Designing a nanobody against tungsten formylmethanofuran dehydrogenase

The target is a bacterial tungsten formylmethanofuran dehydrogenase, or possibly one domain of it, with this sequence: MAEPAKKLWRIEISEKLCKGCGICVDFCPTNALKMSGTIAAISDLDACTGCQLCDLRCPDFAIQVFPR

The binder is a 126-residue nanobody that starts as: QVQLVESGGGLVQAGGSLRLSCAASGRTDSIHVIGWFRQAPGKEREIVGAIKWKYGGTYYADSVRGRVTISRDYAQNTVYLQMNSLKPEDTAVYYCAALLLGYGLRANYEEDYDYWGQGTQVTVSS

Predicted starting complex, target first:
């Protein structure tokens, strides 16, 4: 049985603006993000549901969610 | 919907300081970002800076970094733009604007803001 088409998301993270606070990683409910060294990075983009908690919570304007 | 009213503009001498206010009303719980923009005579409108409405993170354009501070009083639904070391080139109409949460939106893109104040004039004399 075919599953419904899944919406696809793209996440942009600014290395210039990210200060490495980890808030976006902690609040991501599907673990799409991780810390990589001192900044946030994508861990599993397919897990992203587009909820935008990462953007809402980021104090540095460093992360935004886009439709793909 | 959201209504925004700027205040605090006026005439100030170069080197002086001025604090602008942006009072928000209506469905203020829908706001993600408040941005400050300015438009000088004969120029296109440009971002000055922005603040996350709920959690308080800030962004500043390079042209004003170090001279301006954006803050909020969330309980009063008001955002402030504190400007120091003012120069004649800071003369402009200053606008606050509200960006609601959405996909593919950037705080420095004026076209992504849905609600705008009427503007307040700042004039810096030499």
């Amino acid at each position: 049985m075919a599953e419904p088409a899944k919406k696809l998301w793209r996440i942009e993270i600014s290395e210039k603006l990210c200060k490495g606070c980890g808030i976006c990683v902690d609040f991501c409910p599907t673990n799409a993000l991780k810390m990589s060294g001192t900044i946030a990075a994508i861990s599993d983009l397919d897990a992203c549901t587009g909820c935008q908690l990462c953007d809402l919570r980021c104090p540095d304007f460093a992360i935004q969610v886009f439709p793909r | 919907q959201v209504q925004l009213v700027e205040s605090g503009g006026g005439l100030v001498q170069a080197g002086g300081s001025l604090r602008l206010s942006c009072a928000a009303s209506g469905r203020t719980d829908s706001i993600h970002v408040i941005g400050w923009f300015r438009q000088a005579p004969g120029k296109e409108r440009e971002i000055v800076g922005a603040i996350k409405w709920k959690y308080g993170g800030t962004y500043y354009a390079d042209s004003v970094r170090g001279r301006v501070t954006i803050s909020r009083d969330y309980a009063q639904n008001t955002v402030y733009l504190q400007m120091n070391s003012l120069k004649p080139e800071d003369t402009a109409v200053y606008y606050c604007a509200a960006l609601l949460l959405g996909y593919g939106l950037r705080a420095n893109y004026e076209e992504d803001y849905d609600y705008w104040g009427q503007g307040t004039q700042v004039t810096v004399s030499s």

The site on the target spans a helix (Asp55, Leu56, Arg57), loops (including Gly50, Gln52 and Phe61) and strands (including Trp9, Glu12 and Gln64 to Pro67). Numbering is sequential along each chain, with no antibody scheme applied. All structures and outcomes here are computed, not measured. Each variant is made from the best design so far, the parent sequence.

We begin with Y55W, Y59R, L101I and A107P. The binder's Tyr55 lies against target Leu56 and Arg57 and hydrogen-bonds to the latter, Tyr59 and Ala107 touch Phe61, and Leu101 touches Gln52. With these edits, the nanobody is predicted to bind less readily. Trp55 keeps only the packing against Arg57, Ile101 moves to Leu56, and Arg59 and Pro107 stay on Phe61. The lost hydrogen bond may matter, but no edit can be singled out.

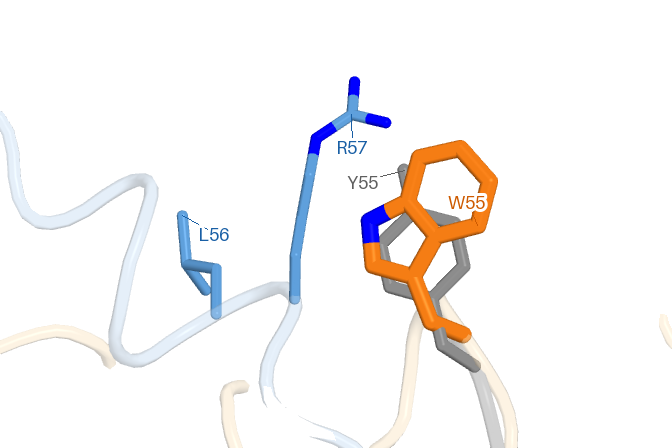
Y55W beside target Leu56 and Arg57, with the old side chain gray, the new one orange and target residues blue. Throughout, dashed lines are the polar contacts of just the one model drawn; the description keeps to bonds found in a majority of the models.

L105R replaces a CDR3 leucine that only grazes target Gln64. Once it is made, predicted affinity climbs, and the edit is kept. Arginine also just grazes Gln64, so the contacts do not explain the gain.

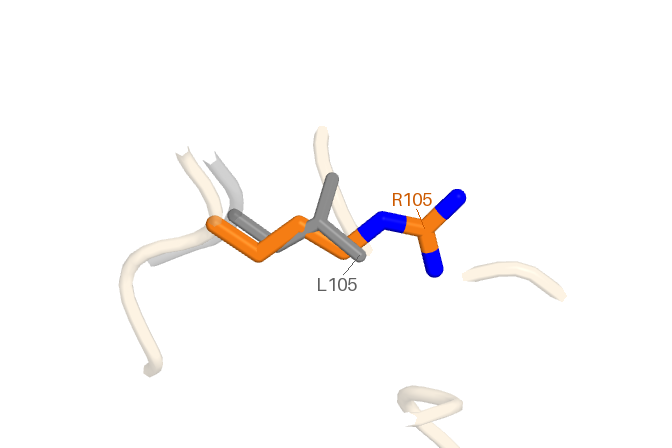
L105R, with no target residue close enough to draw.

G104Y replaces a glycine whose backbone hydrogen-bonds to that of target Val65. The computed result is a large step back from the parent sequence. Tyr104 meets target Trp9, Gln52, Phe66 and Pro67 and bonds to the Gly50 backbone, but the Val65 bond goes, and the binder's Tyr103 loses its own Trp9 contact and Gly50 bond. The neighboring tyrosines seem to compete for one spot.

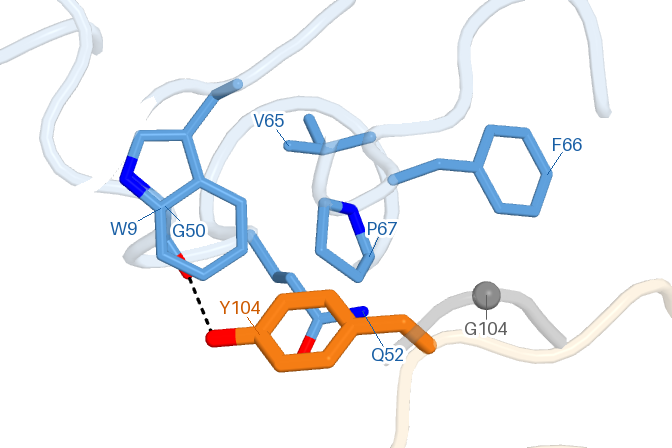
G104Y near target Trp9, Gly50, Gln52 and Val65 to Pro67, with the old binder laid onto the new pose.

Next comes G102H, at a glycine whose backbone hydrogen-bonds to target Gln52. Modelled binding is essentially unaffected, and the parent sequence stands. The histidine merely brushes Gln52, so the lost bond apparently costs little here.

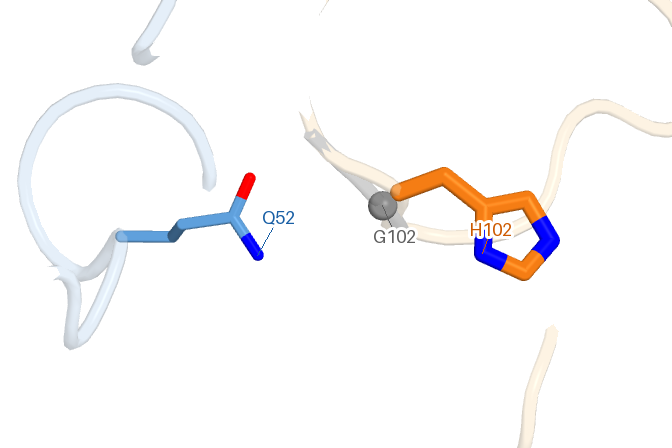
G102H beside target Gln52.

L100R, R105Y, N108R and E110A alter CDR3 residues with no steady target contact, apart from Arg105 grazing Gln64. Next to the parent sequence, this variant is predicted to bind far worse. Tyr105 packs against and hydrogen-bonds to target Asp55, while the others stay clear. These contacts do not account for the loss, which might reflect altered loop shape or charge.

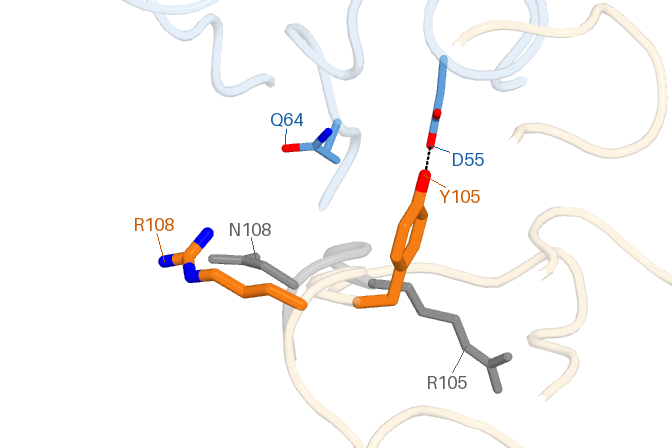
R105Y and N108R with target Asp55 and Gln64.

A50K and K54A are now combined with G102H and G104Y. The binder's Ala50 touches target Phe61, Lys54 has no steady partner, and the glycines make their backbone bonds to Gln52 and Val65. The set seems to help predicted binding, and all four edits are carried forward. Lys50 stays on Phe61, Ala54 brushes Leu56, and His102 bonds to Gln52 through both backbone and side chain. Tyr104 again displaces Tyr103 from target Trp9 and Gly50, and the Arg105 backbone gains a bond to target Gln64. Since G104Y alone hurt and G102H alone was neutral, the tyrosine probably needs support from the accompanying edits.

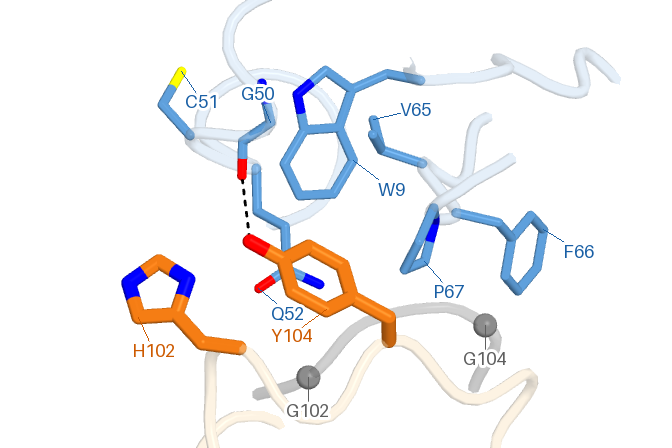
G104Y and G102H with target Trp9, Gly50 to Gln52 and Val65 to Pro67.

E110D shortens an acidic side chain that makes no steady target contact. The nanobody is expected to bind about as before, and the edit is not kept. Asp110 also stays off the target and preserves the charge, which probably explains the indifference.

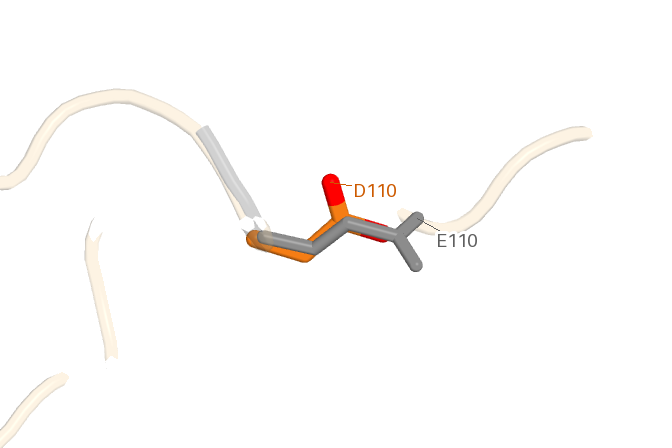
E110D, with no target residue near enough to show.

V33I and Y59L change residues that both touch target Phe61, with Tyr59 now also reaching Leu17. With this pair, computed affinity rises, and both join the parent sequence. Ile33 and Leu59 keep the same partners. These aliphatic side chains may fit the hydrophobic patch more snugly, though either edit could be responsible.

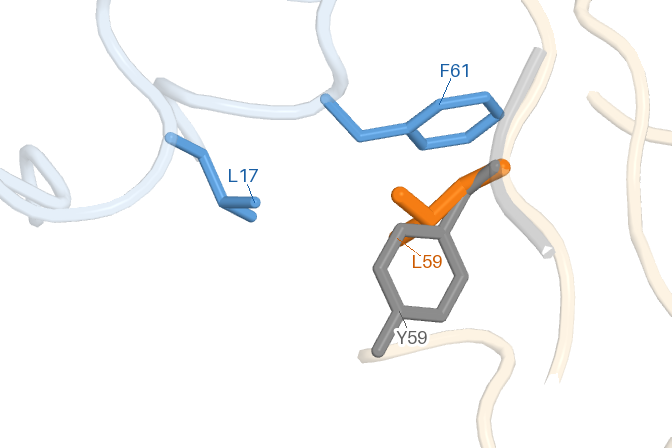
Y59L beside target Leu17 and Phe61.

Y104N removes the ring that lies against target Trp9, Gln52, Phe66 and Pro67 and bonds to Gly50. The prediction is a regression from the parent sequence. Asn104 scarcely reaches Pro67, and the binder's Ala54 and His102 lose their packing against Leu56 and Cys51, respectively. A small amide presumably cannot cover this largely nonpolar surface.

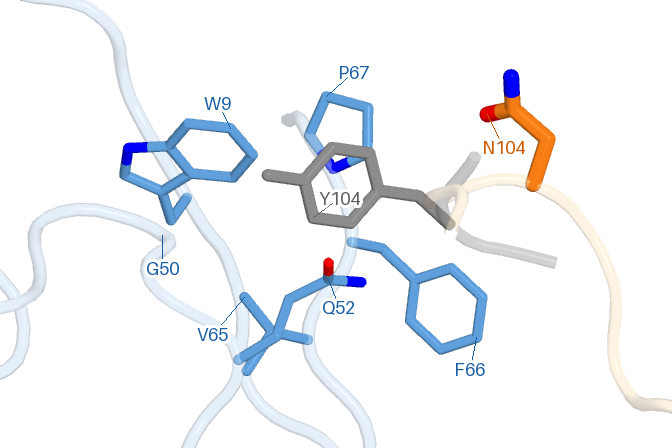
Y104N with target Trp9, Gly50, Gln52 and Val65 to Pro67.

Consider Y55E with R106F. Tyr55 holds target Leu56 and Arg57, while Arg106 forms a salt bridge to target Glu12 and rests on Phe66, close to the like charge of Arg10. Modelled binding is greatly diminished. Glu55 only packs against Arg57, with no salt bridge, and Phe106 touches Glu12 and Phe66 but cannot pair with the acid. The lost contacts likely outweigh any relief of repulsion, though each edit's share is unknown.

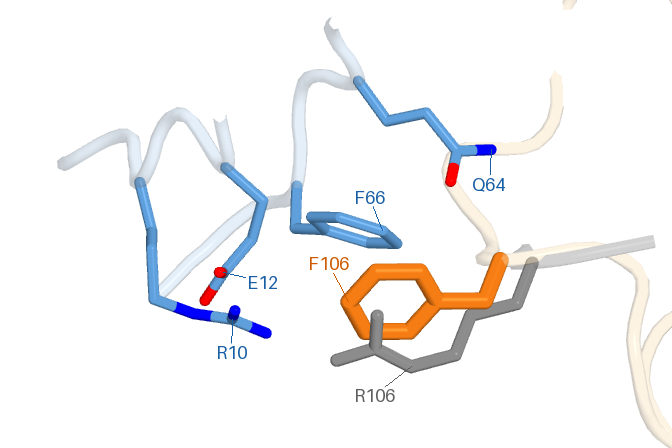
R106F with target Arg10, Glu12, Gln64 and Phe66.

L101F and Y104F replace the leucine touching target Gln52 and remove the hydroxyl that bonds to target Gly50. Compared with the parent sequence, the variant is predicted to bind worse. Phe104 keeps the ring contacts without the hydrogen bond, and Phe101 shifts to target Leu56. The hydroxyl may be useful, but the change at 101 could equally explain the loss.

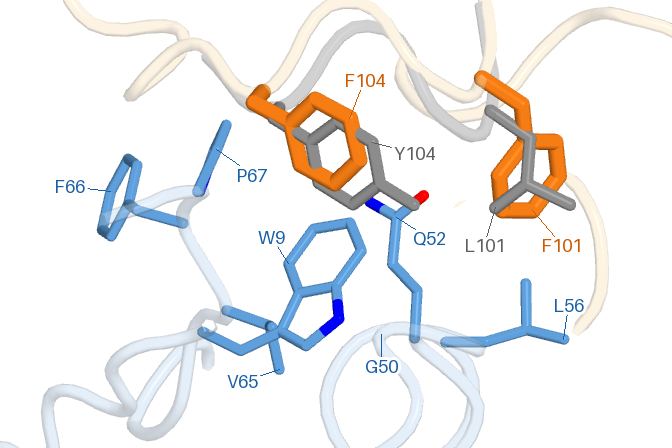
Y104F and L101F with target residues including Trp9, Gly50, Gln52 and Leu56.

H102Y and Y104P replace the histidine on target Cys51 and Gln52 and the tyrosine in the Trp9 patch. The nanobody is now expected to bind much less readily. Tyr102 finds no steady contact, and Pro104 touches target Gln52, Val65 and Phe66 but misses Trp9 and Gly50. Proline may also constrain the loop unfavorably.

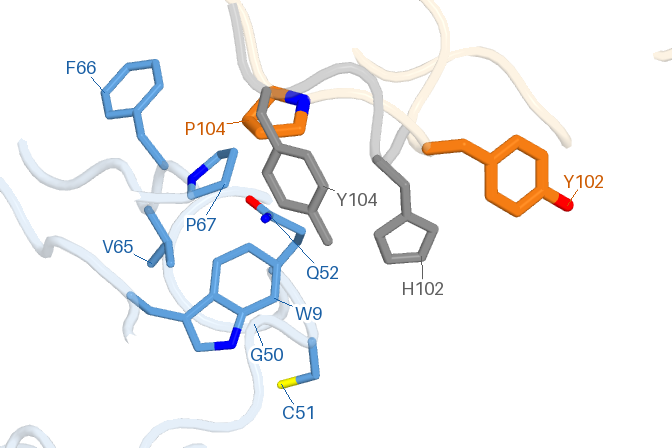
Y104P and H102Y with target Trp9, Gly50 to Gln52 and Val65 to Pro67.

H102G and Y104G strip those same side chains from target Gln52 and its surroundings, restoring the starting glycines. Predicted affinity falls sharply. Gly104 regains its backbone bond to target Val65, but Gly102 hardly touches Gln52. The histidine and tyrosine together therefore appear important in this background, and the retained edits do not compensate.

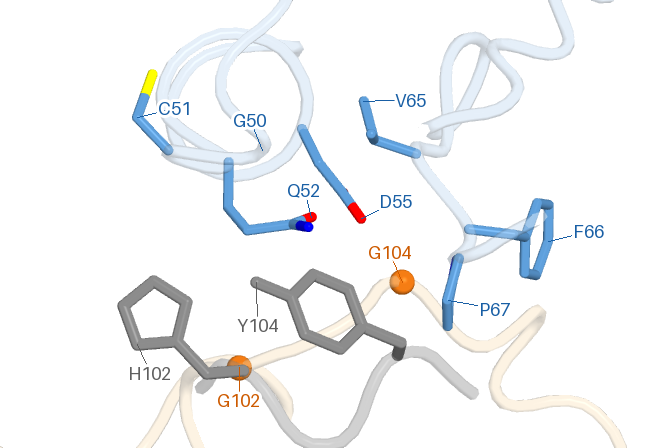
Y104G and H102G with target Gly50 to Gln52, Asp55 and Val65 to Pro67.

Y104K puts a flexible, charged chain in place of the ring against target Trp9 and Pro67. The computed outcome is a large regression. Lys104 only skims target Phe66 and Pro67. The binder's Tyr103 reclaims Trp9 and the Gly50 bond, apparently without making up for the missing ring.

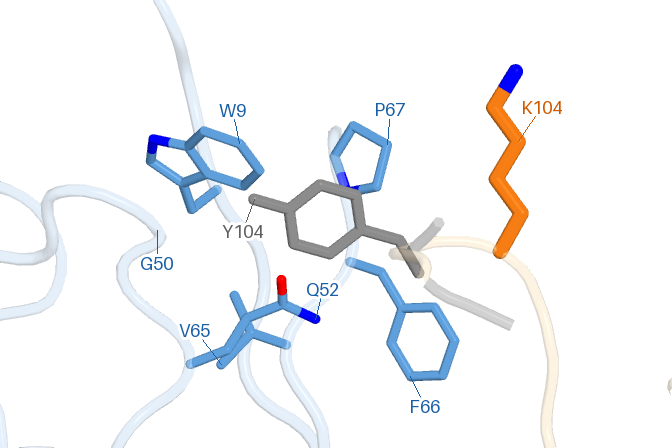
Y104K with target Trp9, Gly50, Gln52 and Val65 to Pro67.

In CDR1, H32Y replaces a histidine that hydrogen-bonds to target Asp55 and lies against it and Leu56. Predicted binding is diminished. Tyr32 keeps these contacts, but the binder's Ala54, Leu59 and Leu101 lose Leu56, Leu17 and Gln52, respectively. The larger ring may nudge the rest of the interface out of position.

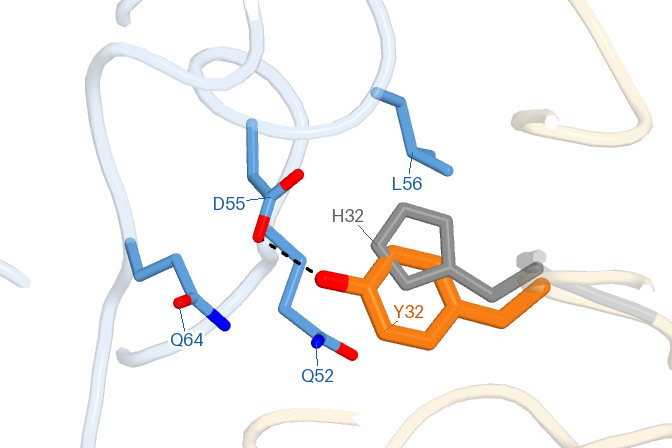
H32Y with target Gln52, Asp55, Leu56 and Gln64.

K52L replaces a CDR2 lysine that forms a salt bridge to target Asp55, bonds to the backbones of Asp55 and Cys58, and leans on Phe61. It seems to hurt predicted binding badly. The variant cannot be placed reliably on the target, so its contacts are unknown. Leucine has no charged amino group, and losing that polar anchor is the likely cause.

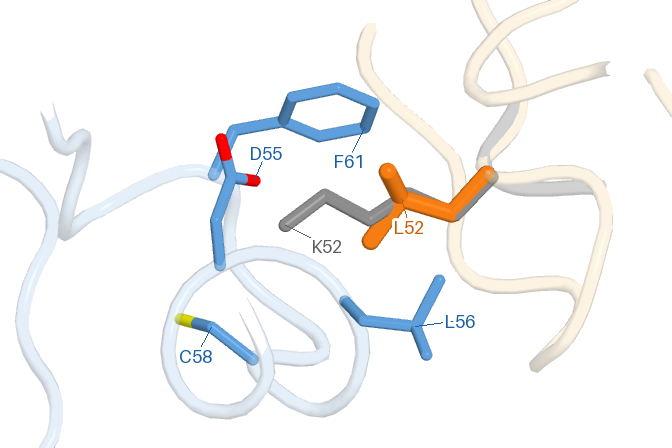
K52L laid onto the earlier design's pose, with target Asp55, Leu56, Cys58 and Phe61.

Y104S and R105Q replace the tyrosine in the target's Trp9 patch and an arginine grazing Gln64 and Phe66. Beside the parent sequence, this variant is expected to bind far worse. Ser104 hydrogen-bonds to target Asp55 and Val65, and the Gln105 backbone to Gln64, while His102 loses its backbone bond to Gln52. The new bonds seem a poor substitute for aromatic packing, although losing Arg105 may contribute.

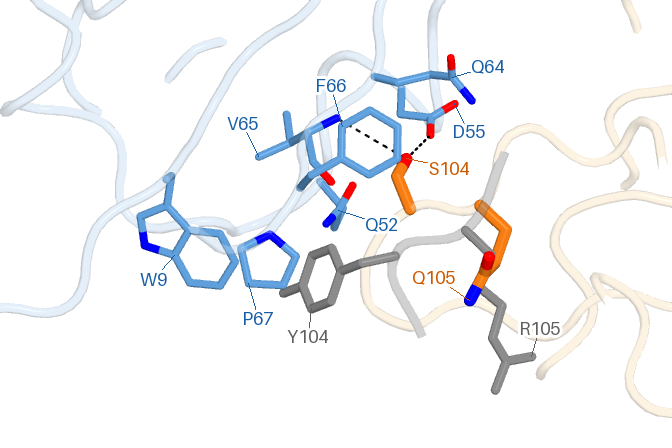
Y104S and R105Q with target Trp9, Gln52, Asp55 and Gln64 to Pro67.

The best design carries V33I, A50K, K54A, Y59L, G102H, G104Y and L105R. It has a confidently modelled interface and is predicted to bind far better than the start. Its sequence is: QVQLVESGGGLVQAGGSLRLSCAASGRTDSIHIIGWFRQAPGKEREIVGKIKWAYGGTLYADSVRGRVTISRDYAQNTVYLQMNSLKPEDTAVYYCAALLLHYYRRANYEEDYDYWGQGTQVTVSS

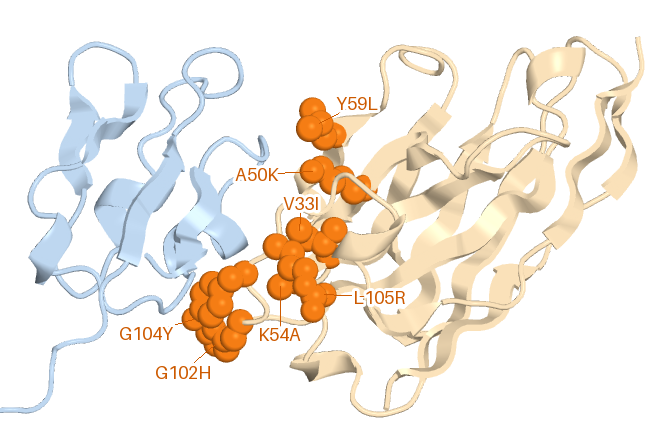
The final complex, with the target pale blue, the binder pale orange and side chains that differ from the start as orange spheres.

Against this target, the predictions favor a lysine at binder position 52 to engage Asp55 and the nearby backbone, with histidine rather than tyrosine at 32. Around target Phe61 and Leu17 they favor the aliphatic pair Ile33 and Leu59. In CDR3 they favor His102 on target Gln52 and Tyr104 reaching Trp9, Pro67 and Gly50, a pair that arrived with Lys50 and Ala54. Arginine is preferred to leucine at 105 for no evident structural reason. Tyr55 on target Arg57, Leu101 on Gln52 and Arg106 on Glu12 look worth keeping, though each was changed only alongside other edits. The predictions argue against leucine at 52, against introducing Tyr104 alone and, once it has its companions, against trading it for a small or charged residue.